Client: The target is a tetrapyrrole methylase domain-containing protein from Eubacteriales, possibly just one domain of it, and the binder is a 63-residue minibinder.

Target: MEKIKVIGVGPGGKDYLLPVAQKAIEEAEILVGGHRALALFNQLKKEKRVIDARLENVAAFLNQNKGKKVAVLVSGDPGLYSFLDYLLKHFGEEEIEVIPGLSPVQVAFARARMSWQDAVIISLQGREKEKMLACVVTPAVKESPKVALLTDQDMPPQKIAAYLLAQGVAQKIMLIGDNLSYPQERFVRASLAQVPQLKEQFDNCVVLITNG

Starting binder: GRRLDYVSQFMPNYGMIFARLRWRDKDGKVSFEDLPPLESEGDDDKPLNEMLDKIERLRKESQ

The predicted pose of the binder on its target:
């Protein structure tokens, strides 16, 4: 039986797709993934299945196709809270092969020229963003010198900064990595107080909150 | 007794909600606890809200 290959596709730029990942994707018969990950391979004429809201349907699809070479694509690296965790719970480890990718968090810290083994990493993607800011993000920023936030256009850096300022957070620097690895990449450094006034319209960001 | 410093890892992945808590006991010793992951179904916010409510309760009880 073919193993399901869970493949990190990196942060999105073509130079950040590992050759081992590209080879496995080209050998696959079926590509499974989120919209953004699948969009990187729109030029490939392969069967594609989107990971939708009903994950048990995706698991059923994978079971129905165990005889085929199936590649499950995840943005960044599978080891950073991806669909891999769900698959490992629902399939045996012997049924899964993992190919790593470069995390956008790695790229952000590289642009910042900062080590990150001690960083707090939080994703704000999805719903209930305000509750996550209050419950998870604000306590971490108050207590940790390095917090990395994965966010999207619905919670831009300006809103995050304004919220943190309202919670009494001061003396922090925000480093904003927008579209990291793409030609249109931007990397902006500003004090937390300055960020709400930034006029840039950011897309998918990695936001680093540090002491300076 | 121990207190909750903060959530050191929190990422609502595809279908799995994971949280790692950083605790500090009365002697100042740091420890980590991985909460049992919760499965979420698509656009249902109930599991995410349950995890956030649990974290908030643990924080209040530890203060």
């Amino acid at each position: 039986m073919e193993k399901i290959k869970v493949i990190g596709v990196g942060p999105g730029g073509k130079d950040y797709l590992l050759p081992v990942a590209q080879k496995a994707i080209e050998e696959a018969e079926i590509l499974v993934g989120g919209h953004r990950a699948l969009a990187l391979f729109n030029q490939l004429k392969k069967e594609k299945r989107v990971i939708d809201a009903r994950l048990e349907n995706v698991a059923a699809f994978l079971n129905q196709n165990k005889g085929k070479k199936v590649a499950v694509l995840v943005s960044g690296d599978p080891g950073l809270y991806s669909f891999l965790d769900y698959l490992l719970k629902h399939f045996g480890e012997e049924e899964i092969e993992v190919i790593p990718g470069l995390s956008p968090v790695q790229v952000a810290f590289a642009r910042a020229r900062m080590s990150w083994q001690d960083a707090v990493i939080i994703s704000l993607q999805g719903r209930e963003k305000e509750k996550m800011l209050a419950c998870v993000v604000t306590p971490a920023v108050k207590e940790s010198p390095k917090v990395a936030l994965l966010t999207d256009q619905d919670m831009p850096p300006q809103k995050i900064a304004a919220y943190l300022l309202a919670q009494g957070v001061a003396q922090k620097i925000m480093l904003i990595g927008d579209n990291l690895s793409y030609p249109q990449e931007r990397f902006v450094r500003a004090s937390l107080a300055q960020v709400p006034q930034l006029k840039e319209q950011f897309d998918n960001c990695v936001v680093l909150i540090t002491n300076g | 007794g121990r207190r909750l410093d903060y959530v050191s890892q929190f990422m609502p992945n595809y279908g799995m909600i994971f949280a790692r808590l950083r605790w500090r006991d009365k002697d100042g010793k740091v420890s980590f606890e991985d909460l049992p992951p919760l499965e979420s179904e698509g656009d249902d916010d109930k599991p995410l809200n349950e995890m956030l409510d649990k974290i908030e309760r643990l924080r209040k009880e530890s203060q």

Where is the site?

Consultant: It spans the target's strand at Val120 and Ile121, the loop from Gly126 to Glu128, a helical stretch from Lys131 to Glu143, and a patch from Tyr81 to Lys89. The binder meets it mainly with its first strand, its loops and its helix. All structures and outcomes here are computed, and none comes from an assay.

Client: What does the first trial, Asn13Glu + Ser40Gln, do?

Consultant: It is predicted to diminish binding. The binder's Asn13, in the first strand, has no steady target contact, and its loop residue Ser40 only grazes the target's Leu55. The variant cannot be placed reliably, and such sparse contacts do not explain why.

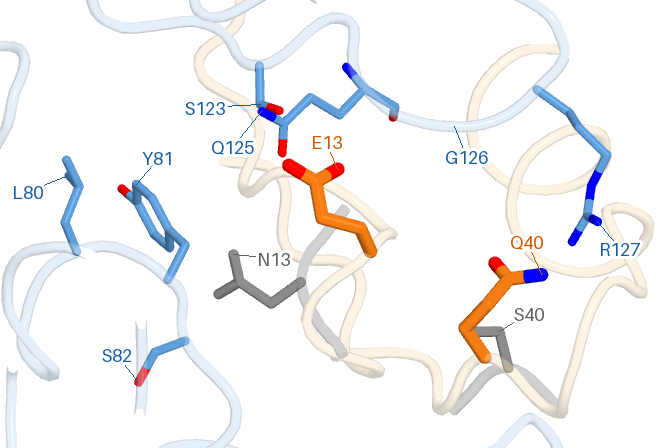
Asn13Glu + Ser40Gln laid onto the earlier pose near the target's Tyr81, Ser82 and Arg127, with old side chains gray, new ones orange and target residues blue. These views use one predicted model apiece and draw its polar contacts as dashes; only those that persist from model to model count as bonds in the text.

Client: What about Arg59Val, in the helix?

Consultant: That gives a predicted loss, with no dependable pose. Arg59 hydrogen-bonds to the backbone of the target's Cys135 and rests against Pro139. Valine is short and has no side-chain donor, so it probably can do neither job.

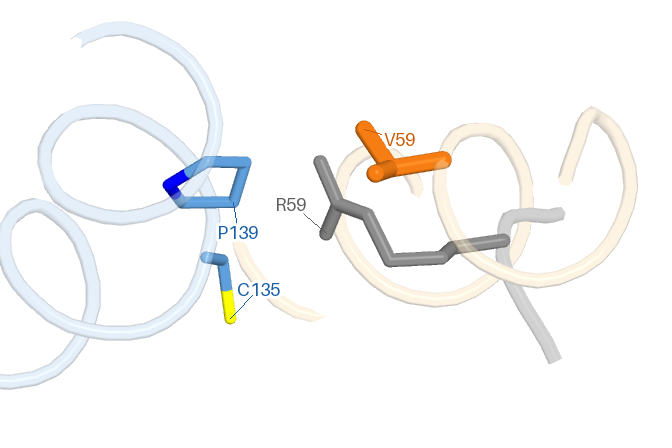
Arg59Val with the target's Cys135 and Pro139.

Client: And Val7Tyr + Asp44Pro?

Consultant: The pair is predicted to destabilize the complex, leaving its arrangement uncertain. Val7, in the first strand, sits against the target's Val136, while Asp44, in a loop, brushes Arg127. Tyrosine may crowd that small hydrophobic contact, or proline may distort the loop.

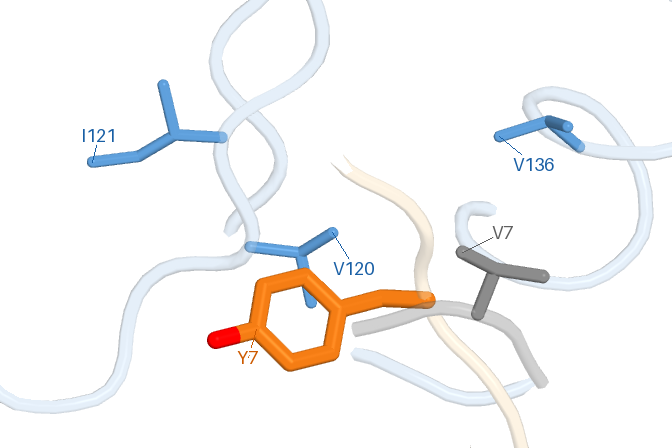
Val7Tyr laid onto the earlier pose, with the target's Val120, Ile121 and Val136.

Client: How does Val7Ile + Asp45Arg fare?

Consultant: It is predicted to diminish binding, and no clear pose emerges. Asp45, at the start of the binder's helix, forms a salt bridge with the target's Arg127, though it also lies near Glu128. Reversing its charge would remove that bridge, but the extra carbon beside the target's Val136 could matter too.

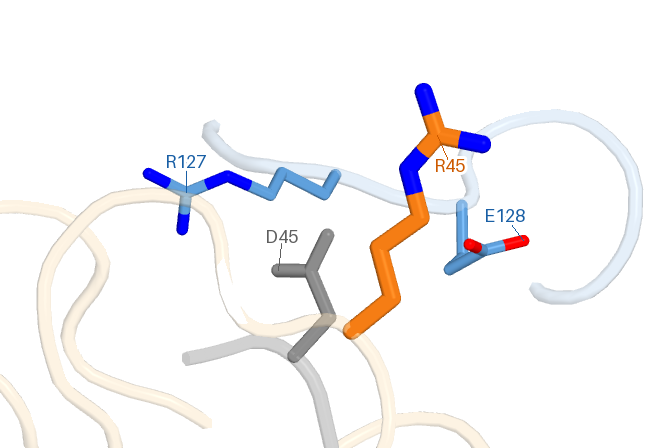
Asp45Arg with the target's Arg127 and Glu128.

Client: What happens with Met11Phe?

Consultant: A large predicted gain makes this the running best. Met11, in the first strand, touches the target's Tyr81 and Ser123. Phenylalanine keeps both and adds Leu80, Ile121 and Leu150, suggesting that a broad, rigid ring fills this mostly hydrophobic patch better. The binder's Phe10 also picks up Ile122, although its Met16 loses contact with Asp85 and its Glu39 loses a hydrogen bond to His90.

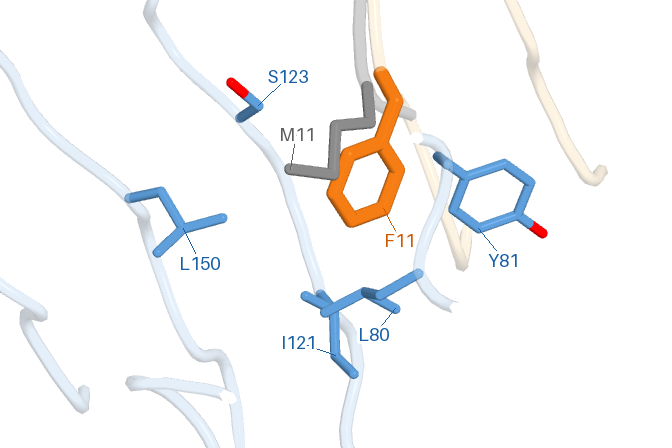
Met11Phe with the target's Leu80, Tyr81, Ile121, Ser123 and Leu150.

Client: What comes of adding Asp5Leu + Phe18Tyr + Pro37Gln?

Consultant: Together they are predicted to boost binding, and all three are carried forward. In the first strand, Leu5 lies against the target's Glu143, which Asp5 hardly reached, and the swap may relieve repulsion between two acids. In the second strand, Phe18 leaned on the target's Tyr81 and Asp85, whereas Tyr18 hydrogen-bonds to Asp85, a natural partner for a hydroxyl. Loop position 37 has no steady contact either way. The first strand gives up hydrogen bonds to the target's Ile121 and Tyr81, and no single swap can claim the net benefit.

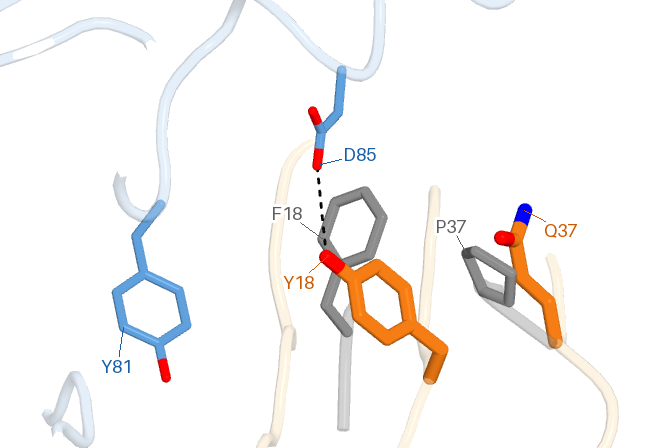
Phe18Tyr + Pro37Gln with the target's Tyr81 and Asp85.

Client: What does Arg24Pro do?

Consultant: It is predicted to destabilize the complex greatly, with no trustworthy pose. Arg24 only skims the target's Glu143, but it belongs to the binder's second strand. Proline lacks a backbone NH and fits strands poorly, so the damage may be to the binder's own fold.

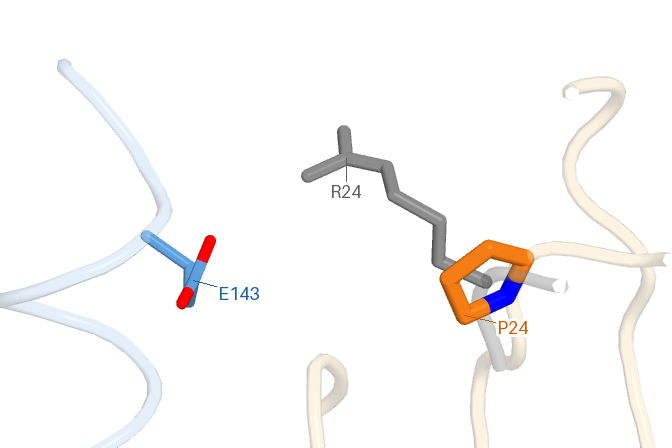
Arg24Pro laid onto the earlier pose, with the target's Glu143.

Client: And Tyr18Phe + Arg24Lys + Ile55Val?

Consultant: The predicted loss is large, and the placement is unresolved. Phenylalanine removes the hydroxyl that bonds to the target's Asp85, but earlier designs held a pose with Phe18, so that may not be the whole explanation. The binder's Arg24 and its helix residue Ile55 make only glancing contact with Glu143 and Cys135, respectively.

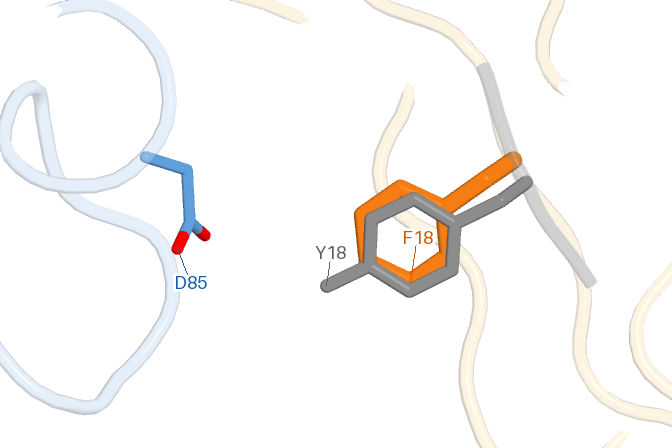
Tyr18Phe with the target's Asp85.

Client: How about Pro12Gln + Phe32Thr?

Consultant: This is predicted to diminish binding sharply, and the complex has no settled geometry. In the running best, neither Pro12 in the first strand nor Phe32 in the third touches the target steadily, so contacts offer no explanation. Losing the aromatic ring might weaken the binder's core.

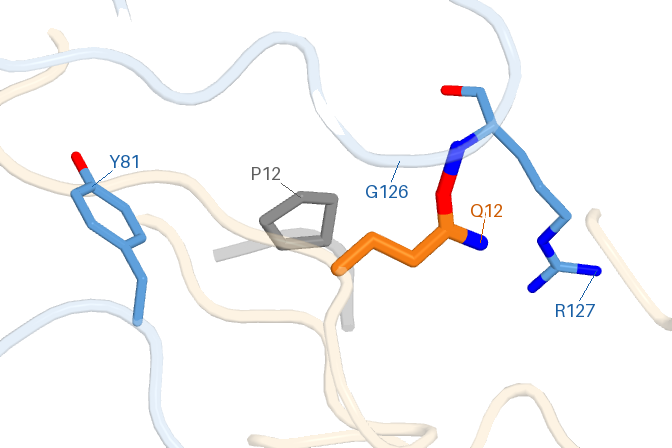
Pro12Gln with the target's Tyr81, Gly126 and Arg127.

Client: What is the outcome of Ser8Pro + Tyr14Leu + Ile55Thr?

Consultant: Another large predicted loss, without a reliable pose. The binder's loop residue Tyr14 lies on the target's Ser82 and Phe83, where leucine would offer less surface. Ser8 and Ile55 have only faint contacts, with the target's Val120 and Cys135, but proline in a strand and threonine in a helix could each strain the fold.

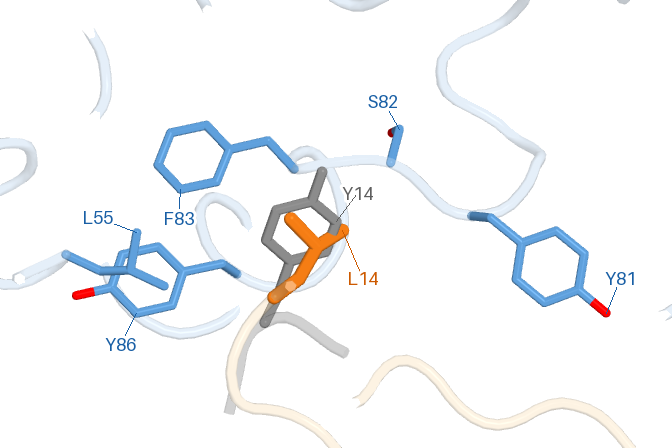
Tyr14Leu with the target's Leu55, Ser82, Phe83 and Tyr86.

Client: And Pro12Gln + Glu39Tyr?

Consultant: These are predicted to boost binding strongly, and both join the running best. Where proline had no steady contact, Gln12 reaches the target's Gly126 and Arg127 and hydrogen-bonds to the Arg127 backbone. A flexible amide suits such an exposed loop.

In the binder's own loop, Tyr39 gives up the salt bridge Glu39 made with the target's Lys89 and finds no steady partner, while Gln37 now hydrogen-bonds to that lysine. The binder's Asp53 also loses its bridge to Lys131. Since Pro12Gln appears in both outcomes, the earlier loss may owe more to Phe32Thr, though neither swap here is tested alone.

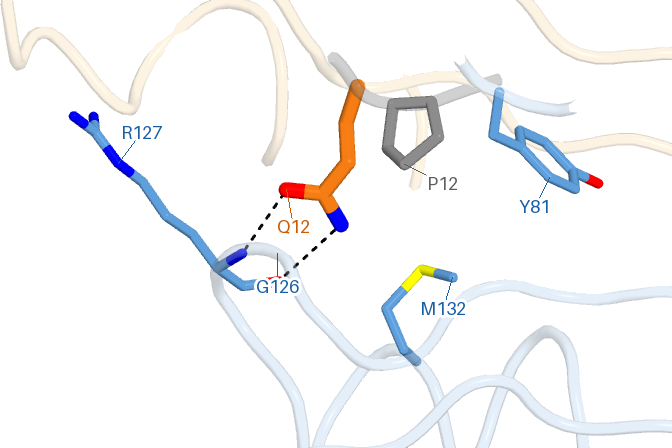
Pro12Gln with the target's Tyr81, Gly126, Arg127 and Met132.

Client: What does Phe11Glu + Gln12Glu + Asp45Arg do?

Consultant: The set is predicted to destabilize the complex. Phe11, by now resting on the target's Tyr81 and Asp85, becomes an acid close to Asp85. Glu12 keeps the backbone hydrogen bond and adds a salt bridge to the target's Arg127. Arg45 trades a bridge with Arg127 for one with Glu128, while putting positive charge beside Arg127. The binder's Tyr18 and Gln37 lose their hydrogen bonds. The lost ring and these disruptions plausibly outweigh the new bonds.

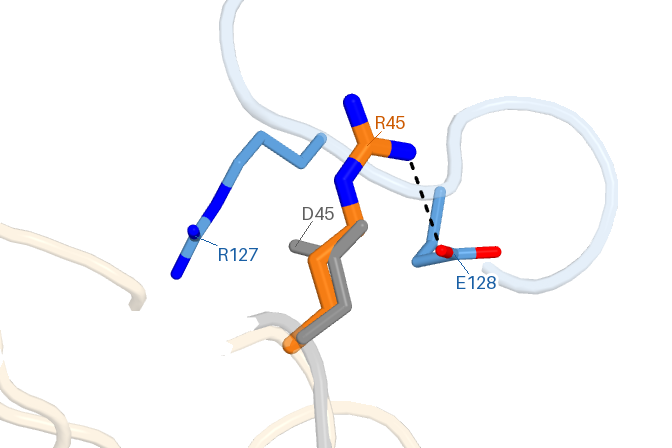
Asp45Arg with the target's Arg127 and Glu128.

Client: What about Val7Tyr + Phe10Leu + Met16Tyr?

Consultant: Binding is predicted to diminish greatly, with no credible pose. The binder's Val7 and Phe10 cover the target's Val136, and Phe10 also meets Met132. Met16, in the second strand, lies along the target's Asp85, Tyr86 and Lys89. Each swap reshapes a packed side chain, so any could spoil the fit.

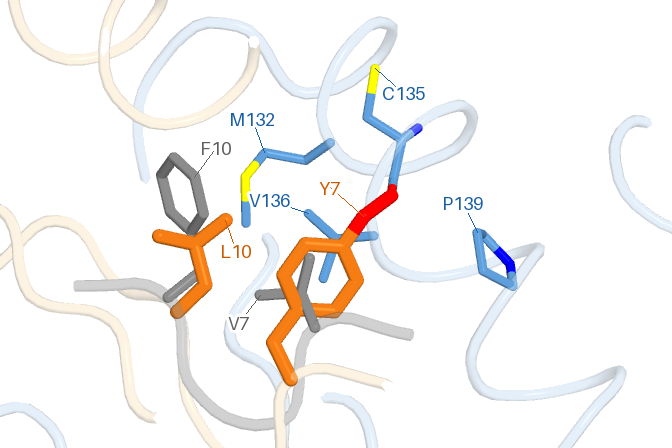
Phe10Leu + Val7Tyr with the target's Met132, Cys135, Val136 and Pro139.

Client: And Tyr14Leu + Leu48Phe + Leu52Trp?

Consultant: They bring a large predicted loss and an undetermined pose. Tyr14 now spans the target's Leu55, Ser82, Phe83 and Tyr86, a lot for leucine to cover. In the binder's helix, Leu48 sits against Arg127 and Glu128, and Leu52 against Lys131. Bulky rings there might push the helix away.

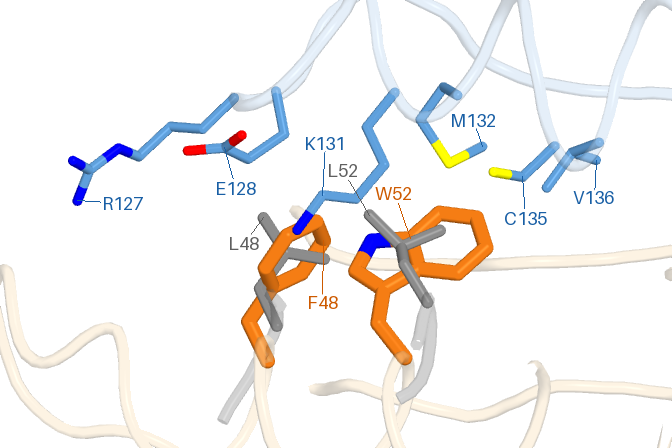
Leu52Trp + Leu48Phe with the target's Arg127, Glu128, Lys131 and Met132.

Client: What does Phe10Trp do?

Consultant: It is predicted to destabilize the complex substantially. Tryptophan still touches the target's Met132 and Val136, but the binder's Phe11 loses Asp85, and its Gln37 and Asn49 lose hydrogen bonds to Lys89 and Glu128. The larger ring may shift the binder enough to loosen contacts elsewhere.

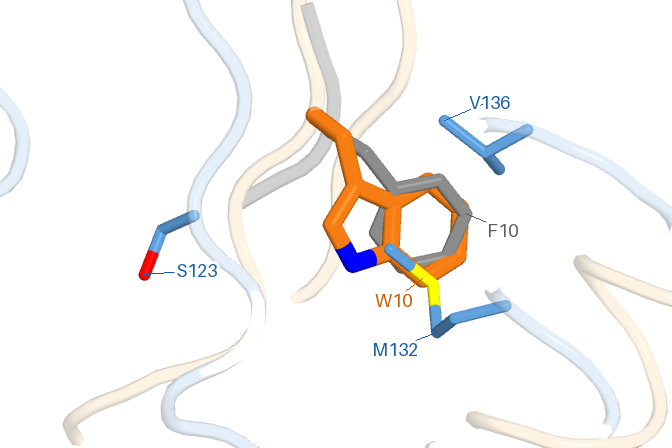
Phe10Trp with the target's Ser123, Met132 and Val136.

Client: Which design is best overall?

Consultant: The one carrying Asp5Leu + Met11Phe + Pro12Gln + Phe18Tyr + Pro37Gln + Glu39Tyr. It shows a large predicted gain over the start, and its interface is modelled with confidence.

Final binder: GRRLLYVSQFFQNYGMIYARLRWRDKDGKVSFEDLPQLYSEGDDDKPLNEMLDKIERLRKESQ

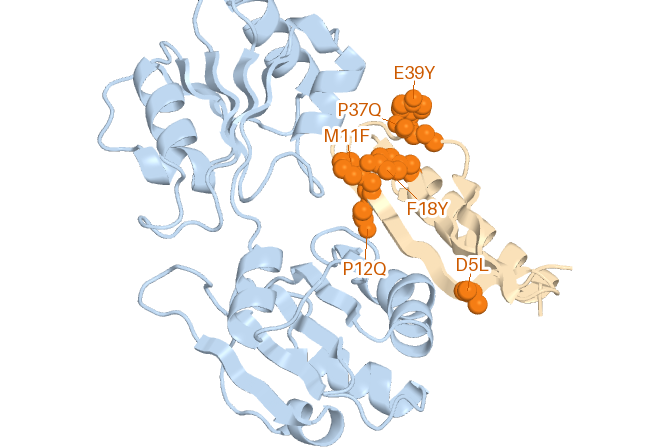
The whole final complex, with the target pale blue, the binder pale orange and side chains that differ from the start as orange spheres.

Client: So what does this target want from a binder?

Consultant: The predictions favor a hydrophobic first strand, with Phe11 against the target's Tyr81, Phe10 on Met132 and Val136, and Tyr6 by Val120 and Pro139. They also favor the long donor Arg59 reaching the Cys135 backbone. Single swaps support positions 10, 11 and 59.

Less directly, they favor a compact Val7, an aromatic Tyr14, a flexible Met16, and leucines at 48 and 52. Around these sit polar partners: the binder's Gln12, Asp43 and Asp45 for the target's Arg127, Tyr18 for Asp85, and Gln37 for Lys89.

They disfavor tryptophan at 10, valine at 59 and proline at 24. From combined swaps only, they also caution against an acid at 11, arginine at 45, threonine at 32, and extra bulk at 7, 48 or 52.